Side-chain recognition in an antibody designed against a CsbD family protein

The target, a CsbD family protein from Chloroflexota: MADHSLRDRIQGDWKQLSGSVHHEWSKLTRDDVGQIKGNVEILAGKIQERYSVTEAEASKQIEQWISTFQAYKAKQTNSDPSSES

The starting antibody Fv: VH: EVQLLESGGGVVQPGGSLRLSCAASGFTFSSYEMNWVRQAPGRGLEWVSAIGIGGSNAYYADSVKGRFTISRDNSKNTLYLQMNSLRAEDTAVYYCAKDKQGYYSSYEDTGLDYWGQGTLVTVSS VL: DIVMTQSPLSLPVTPGEPASISCRSSQSMLGKSGKNFLDWYLQKPGQSPQLLIYLASNRFSGVPDRFSGSGSGTDFTLKISRVEAEDVGVYYCMQDLQYPFTFGQGTRLEIK

Folding the sequences together gives this model.
């Protein structure tokens, strides 16, 4: 499912990511999101269950979601005019 | 500062239609779910409808299903409620309310944290 | 629909005394995540509602610490440790566990 880097990113950033999960996957209730607790395997399982999609499709959606969040964080970091990251 | 300003209320006959608007400012409107809550004169609060951030997911109280349609225009920071087939029991002040939980915040940030002043809808013959 | 029942419906208090408002739900508010999806709101005379407490016990920003929420499952309490004149209004609990969201019928707090 997830590589080591993806798993670590989701766990480490869960507080900031968790709000977007409900909005990205609207069939996941807020209680569903609360059960995930940063565990990417639980997230993937709930996506497969609620959307009736394969593990591969769930993984693809999770990768796209994290890519969107990474772009958001990069914009926040690059607001400093004295540096680029 | 967060501001929500409802408009479009008025007097209408039973069976008539009205469209309510809620102009939002002071926050990233497109990142938050939005709600309509109503209060009949001298009565308690009743949740009416909610809409997701993209506008495709909508939820309704049973009392308004099939008659009311919630929508949003994120480019105009505006929430709407189209009310059709109005009945006397729809008479109320209608509040626009923001969900506390945003796209980039924790799922634990819940509750309706900011409300507009309301707009009065009166359905009478 | 989840029915939210408040008591008392009217609560006269003497300034400086404590107040306690009960909210009971027809279904458990406790999700599998361990969170209780229950809010408290205050509507002061002539004003729009304002959020006081979310997730049963968390005070919203700017809410005085004399307000506290407690409870779990089906039974919840809002307490005001010492009532002030500015606390007059109608208090509502609301569940946001599942759609449709539902409010209690309200508790009118008045100074006697």
């Amino acid at each position: 499912m997830a590589d080591h880097s993806l798993r670590d990113r989701i766990q480490g950033d869960w507080k900031q990511l968790s709000g977007s999960v409900h909005h990205e996957w609207s069939k996941l209730t807020r209680d569903d999101v609360g059960q995930i607790k940063g565990n990417v395997e639980i997230l993937a399982g709930k996506i497969q269950e609620r959307y009736s999609v394969t593990e591969a499709e769930a993984s693809k959606q999770i990768e796209q979601w994290i890519s969107t969040f990474q772009a958001y964080k990069a914009k926040q970091t690059n607001s400093d005019p004295s540096s680029e990251s | 500062e967060v501001q929500l300003l409802e408009s479009g209320g008025g007097v209408v006959q039973p069976g008539g239609s009205l469209r309510l608007s809620c102009a939002a400012s002071g926050f990233t409107f497109s990142s938050y779910e939005m709600n309509w809550v109503r209060q009949a004169p001298g009565r308690g609060l009743e949740w009416v409808s909610a809409i997701g951030i993209g506008g495709s997911n909508a939820y309704y109280a049973d009392s308004v299903k099939g008659r009311f349609t919630i929508s949003r225009d994120n480019s105009k920071n505006t929430l709407y409620l189209q009310m059709n087939s109005l009945r006397a029991e729809d008479t109320a002040v209608y509040y626009c309310a923001k969900d506390k939980q945003g796209y980039y915040s924790s799922y634990e940030d819940t509750g309706l944290d900011y409300w507009g002043q309301g707009t009065l809808v009166t359905v009478s013959s | 629909d989840i029915v939210m029942t408040q008591s008392p419906l009217s609560l006269p208090v003497t300034p400086g005394e404590p107040a306690s408002i009960s909210c009971r739900s027809s279904q458990s508010m406790l999700g599998k995540s361990g969170k209780n999806f229950l809010d408290w709101y205050l509507q002061k005379p002539g004003q729009s509602p304002q959020l006081l407490i979310y997730l049963a016990s968390n005070r919203f920003s700017g809410v005085p610490d004399r307000f506290s929420g407690s409870g779990s499952g089906t039974d919840f309490t809002l307490k005001i440790s010492r009532v002030e004149a500015e606390d007059v209004g109608v208090y509502y609990c609301m569940q946001d566990l599942q759609y449709p969201f539902t409010f209690g019928q309200g508790t009118r707090l008045e100074i006697k």

The site is largely helical. Heavy CDR3 lies along target residues Ser18 to Glu24 and reaches Phe69 and Tyr72, while light CDR1 meets Arg30 to Gln35. Antibody residues are marked heavy or light and numbered sequentially along each chain; unmarked residues belong to the target. All structures and binding outcomes here are computed, not measured. Each mutant is compared with the parent, the best design up to that point.

1. Heavy Y107P replaces a tyrosine that packs against Ser18, Val33 and Gly34 and hydrogen-bonds to Ser18 through its backbone. The result is a large predicted loss. No reliable binding mode emerges, probably because proline lacks both the broad ring and a backbone NH, and restricts the loop's shape.

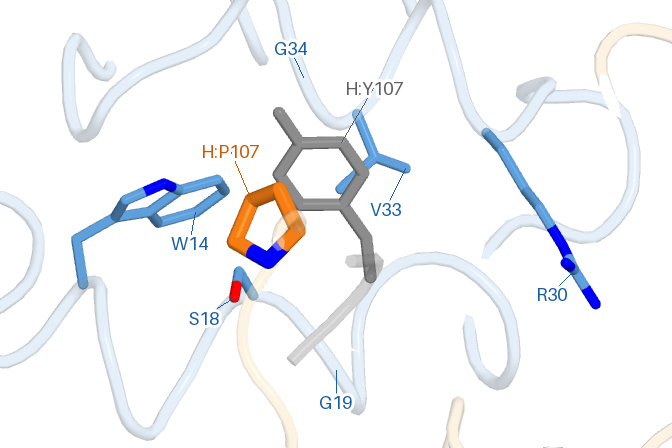
Heavy Y107P near Ser18, Val33 and Gly34, with the old side chain gray, the new one orange and target residues blue. In every panel, a dashed line is a polar contact in that particular model; some don't hold up in repeat predictions, and the text doesn't count them.

2. Heavy Y103K removes a ring that rests on Ser20, His23 and Glu24, at a residue that also hydrogen-bonds to Glu24 and the Ser20 backbone. It is predicted to be harmful. The complex cannot be placed with confidence, suggesting that a positive charge near Glu24 does not compensate for the ring.

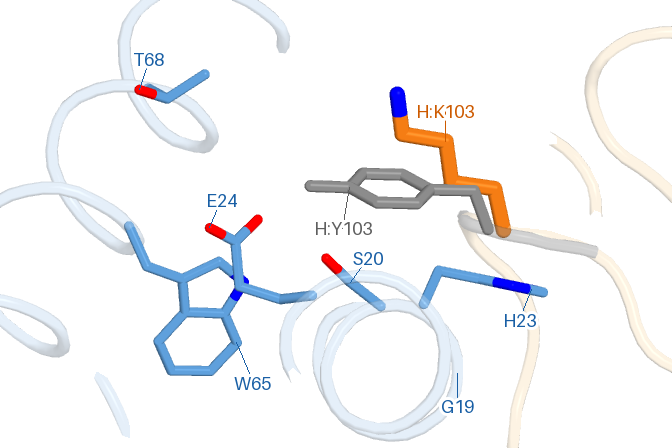
Heavy Y103K beside Ser20, His23 and Glu24.

3. Heavy Y103N puts a small amide in place of the same tyrosine. This too is a predicted loss. The docking is again uncertain. Both replacements can form hydrogen bonds, so the missing ingredient is probably aromatic surface.

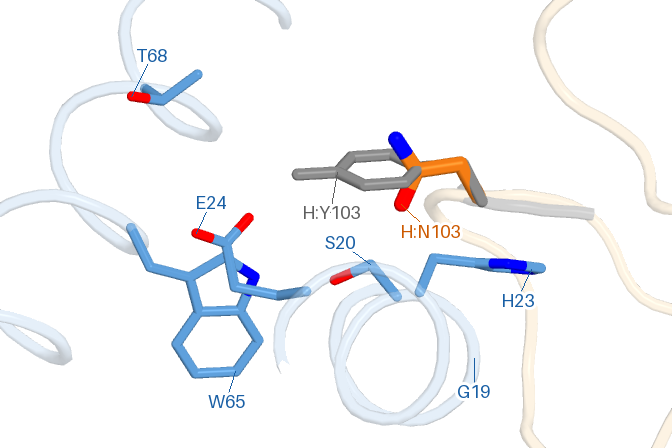
Heavy Y103N beside Ser20, His23 and Glu24.

4. Heavy G54R adds a side chain to a CDR2 position with no lasting target contact. The substitution is predicted to be helpful, and the mutant becomes the parent. The arginine forms a salt bridge with Glu24 and a hydrogen bond to the His23 backbone. Its reach and charge likely add these interactions without sacrificing an existing anchor.

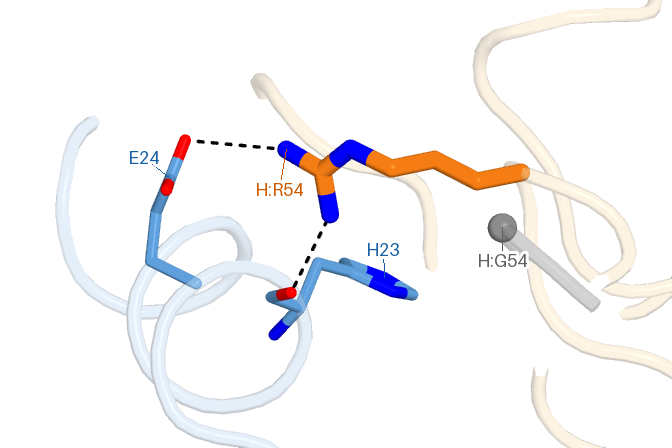
Heavy G54R with His23 and Glu24.

5. Heavy G26Y enlarges a CDR1 glycine that has no regular partner on the target. It is predicted to be harmless but brings no gain, so the parent stays. The ring only grazes Pro81, apparently too little to matter, and heavy Tyr103 picks up Phe69.

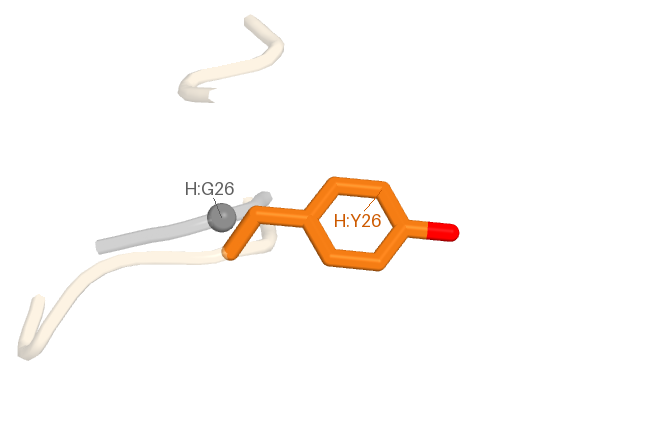
Heavy G26Y, with no target residue close enough to draw.

6. Heavy D113S removes a CDR3 charge that makes no consistent target contact. The prediction is essentially unchanged, and the serine is not kept. It finds no partner either. Heavy Tyr103 gains packing on Phe69, and heavy Tyr104 on Lys73 and Gln76, without evident benefit.

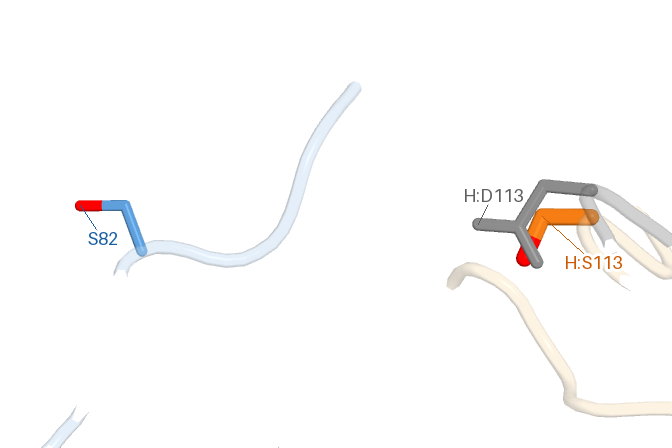
Heavy D113S near Ser82.

7. Heavy D113E lengthens the same unengaged aspartate by one methylene. Here there is a predicted loss. The glutamate stays off the target, but heavy Gln101 loses its hydrogen bond to His23, while heavy Glu33 and heavy Thr110 gain contacts with Arg30. Since serine is tolerated, the longer side chain may disturb the loop indirectly.

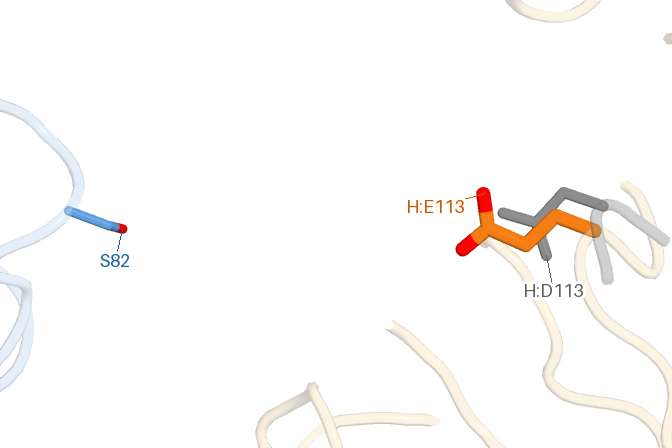
Heavy D113E near Ser82.

8. Heavy Y32E puts an acid in place of a CDR1 tyrosine with no stable target contact. The mutant is predicted to be harmful. The antibody shifts, and although the glutamate engages nothing, heavy Glu33 gains a salt bridge with Arg30. The contacts do not explain the loss; the ring may support the neighboring loops.

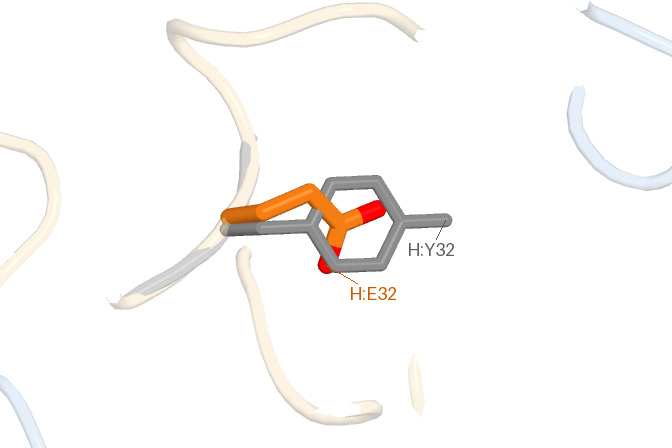
Heavy Y32E, with the old antibody laid onto the new pose and no target residue close enough to draw.

9. Heavy F27K changes another CDR1 aromatic that does not engage the target. This is predicted to be harmless, with no advantage over the parent, which is retained. The lysine makes no lasting contact, but the binding position moves. Heavy Tyr59 gains contacts with His23 and Ser26, perhaps offsetting those lost from heavy Glu33 to His22 and from heavy Ile53 and heavy Arg54 to His23.

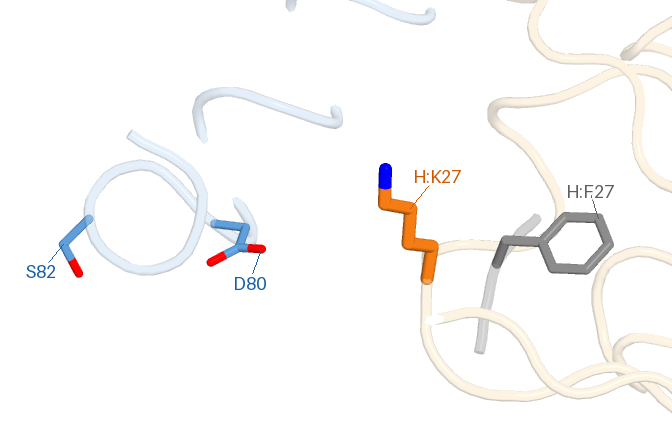
Heavy F27K near Asp80 and Ser82.

10. Light K32N replaces a lysine that packs on Gln35 and hydrogen-bonds to Asp31 through its backbone. A predicted loss follows. Asparagine keeps both contacts, so they do not account for the difference. Lysine's length, or its charge near Asp31, may matter.

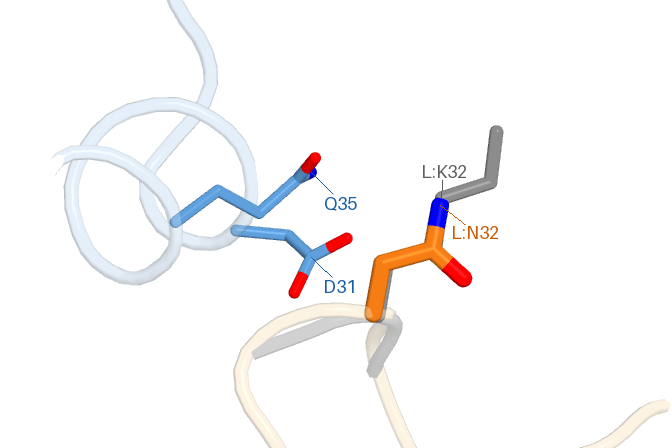
Light K32N with Asp31 and Gln35.

11. Heavy T110I alters a CDR3 threonine that only brushes Arg30. It gives a predicted gain and joins heavy Arg54 in the new parent. Isoleucine packs against Arg30, and heavy Glu33 forms a salt bridge with that residue. The added hydrocarbon is the likelier cause, since the same bridge also appears in the unfavorable mutants 7 and 8.

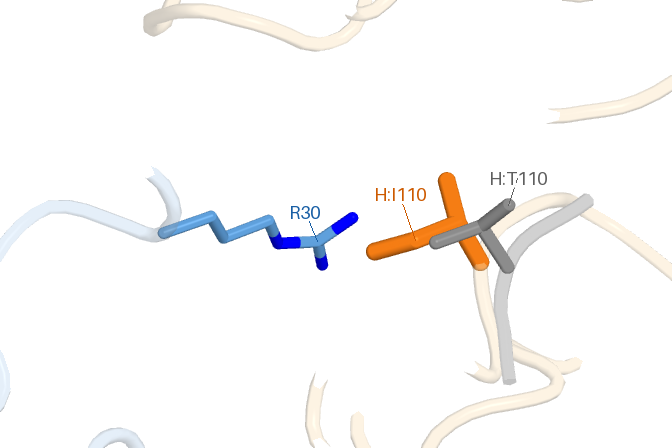
Heavy T110I with Arg30.

12. Heavy Y59L exchanges a CDR2 tyrosine in marginal contact with Ser26 for a shorter, aliphatic residue. The substitution is predicted to be harmful. Leucine has no consistent target contact. So small a change in contact hardly explains the result, though the ring may help shape the edge of the antibody's binding surface.

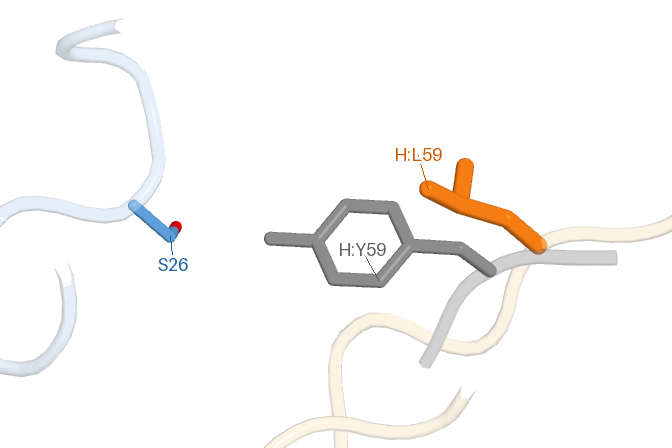
Heavy Y59L near Ser26.

13. Heavy Q101R introduces a positive charge where glutamine packs on Gly19. The predicted loss is large. The arginine packs on His22 instead and brings its charge close to Arg30. Repulsion is the likely cost, in contrast to heavy position 54, where arginine faces an acid.

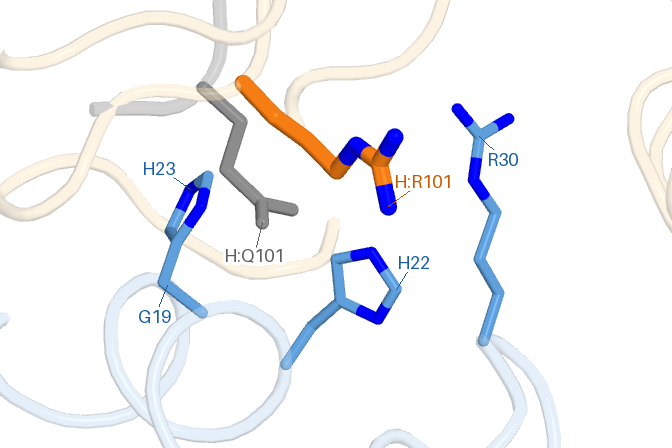
Heavy Q101R among Gly19, His22, His23 and Arg30.

14. Light K32S shortens the lysine that contacts Asp31 and Gln35. It is predicted to be very harmful. As with asparagine, both contacts persist and leave the result unexplained. Both replacements remove the charge and the shorter fares worse, consistent with a preference for a long, basic side chain.

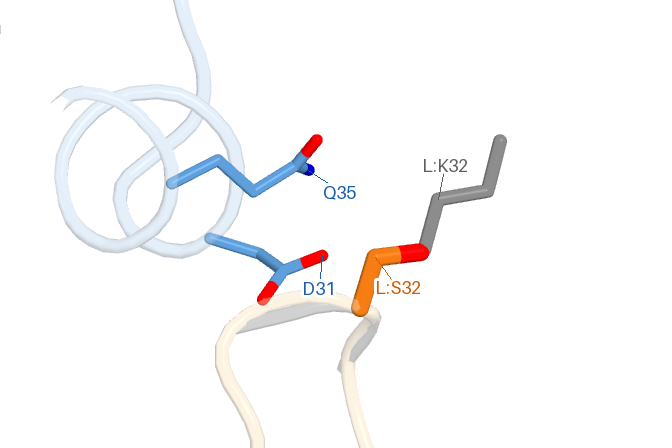
Light K32S with Asp31 and Gln35.

15. Heavy G26A adds a methyl group to a glycine that now just skims Pro81. The change is predicted to be harmless, and the parent stands. Alanine makes no regular contact. Together with the tyrosine mutant, this suggests that the position contributes little to recognition.

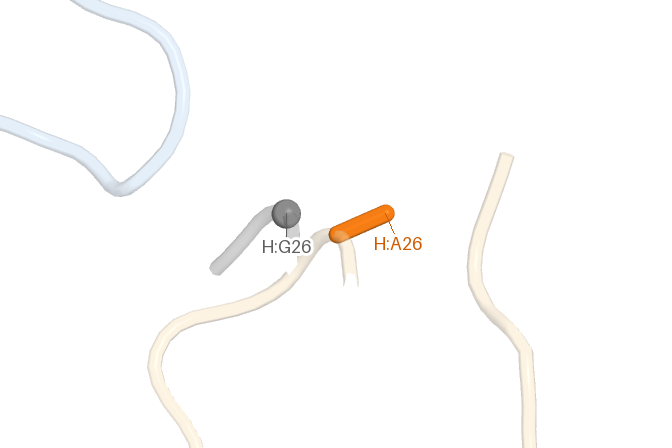
Heavy G26A, with no target residue close enough to draw.

16. Heavy Y104R replaces a tyrosine that packs on Phe69, Tyr72, Lys73 and Gln76 and hydrogen-bonds to the backbone of Tyr72 and Lys73. A large predicted loss results. Arginine gives up these contacts and only grazes Gln16. A charged group probably suits this partly aromatic patch poorly, especially beside Lys73.

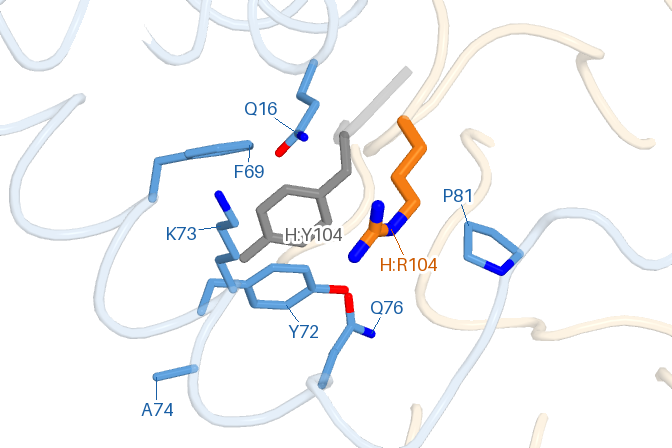
Heavy Y104R near Gln16, Phe69, Tyr72, Lys73 and Gln76.

17. Heavy Y107P is now made in the parent carrying heavy G54R/T110I, where the tyrosine still contacts Ser18, Val33 and Gly34. Once more it is predicted to be very harmful. No dependable complex is obtained, so the gains elsewhere apparently cannot replace this anchor.

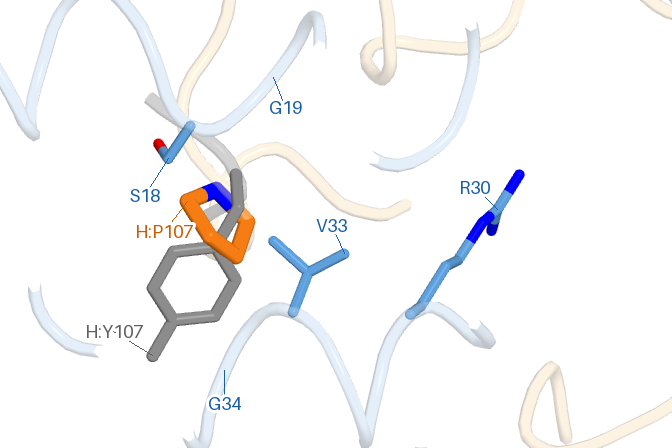
Heavy Y107P near Ser18, Gly19, Arg30, Val33 and Gly34.

18. Heavy Y104I puts a branched hydrocarbon in place of the tyrosine lying on Phe69, Tyr72, Lys73 and Gln76. It is predicted to be helpful and is carried forward. Isoleucine keeps the packing on Phe69, Lys73 and Gln76 but loses Tyr72 and the hydrogen bonds. Heavy Ser105 gains a backbone hydrogen bond with Gln16, while heavy Glu33 releases His22 and His23. A compact nonpolar side chain may preserve the useful packing while letting the loop settle more closely.

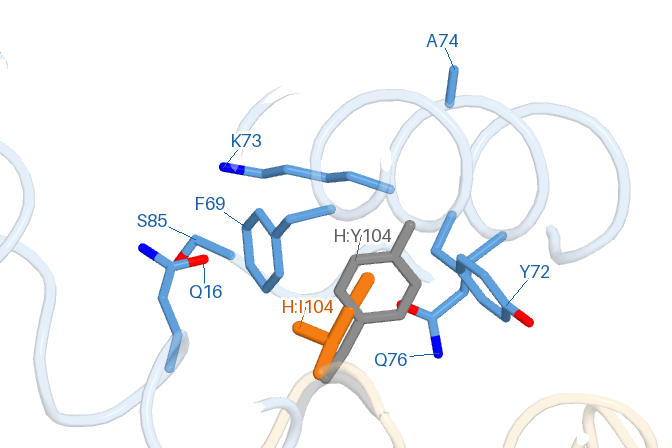
Heavy Y104I near Gln16, Phe69, Tyr72, Lys73 and Gln76.

The best design is heavy G54R/Y104I/T110I: VH: EVQLLESGGGVVQPGGSLRLSCAASGFTFSSYEMNWVRQAPGRGLEWVSAIGIRGSNAYYADSVKGRFTISRDNSKNTLYLQMNSLRAEDTAVYYCAKDKQGYISSYEDIGLDYWGQGTLVTVSS VL: DIVMTQSPLSLPVTPGEPASISCRSSQSMLGKSGKNFLDWYLQKPGQSPQLLIYLASNRFSGVPDRFSGSGSGTDFTLKISRVEAEDVGVYYCMQDLQYPFTFGQGTRLEIK

It shows a large predicted gain over the starting antibody, although its modelled interface is only moderately confident.

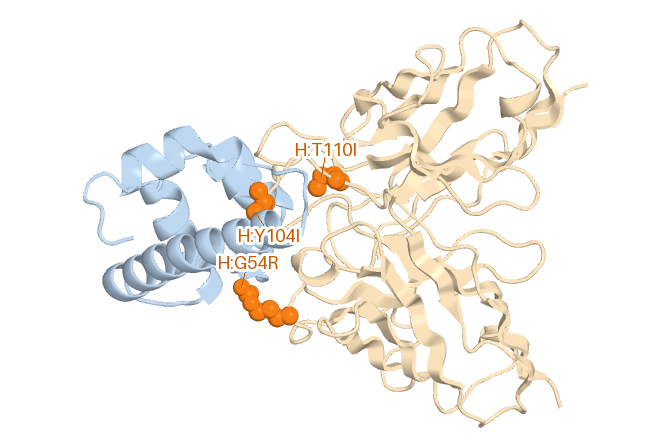
The final complex, with the target pale blue, the antibody pale orange and the substituted side chains as orange spheres.

For this target, the predictions favor an interface built around heavy CDR3. Heavy Tyr103 supplies a ring against Ser20, His23 and Glu24, and heavy Tyr107 another against Ser18, Val33 and Gly34. Between them, heavy position 104 does best with a compact hydrophobic residue on Phe69, and heavy Ser105 and heavy Ser106 form backbone hydrogen bonds with Lys15, Gln16 and Gly19.

Around this core, the predictions favor arginine at heavy 54 facing Glu24, lysine at light 32 near Asp31, and neutral glutamine at heavy 101. Arg30 is met by hydrophobic packing from heavy Ile110 and light Phe37, and by the acids heavy Glu33 and heavy Asp99, though of these only position 110 is varied here.

The substitutions to avoid are arginine at heavy 101 or 104, proline at heavy 107, lysine or asparagine at heavy 103, and short neutral residues at light 32. The tyrosines at heavy 32 and 59 appear worth keeping, and glutamate at heavy 113 is disfavored, although these positions make little or no target contact. The changes tried at heavy 26 and 27 offer no predicted benefit.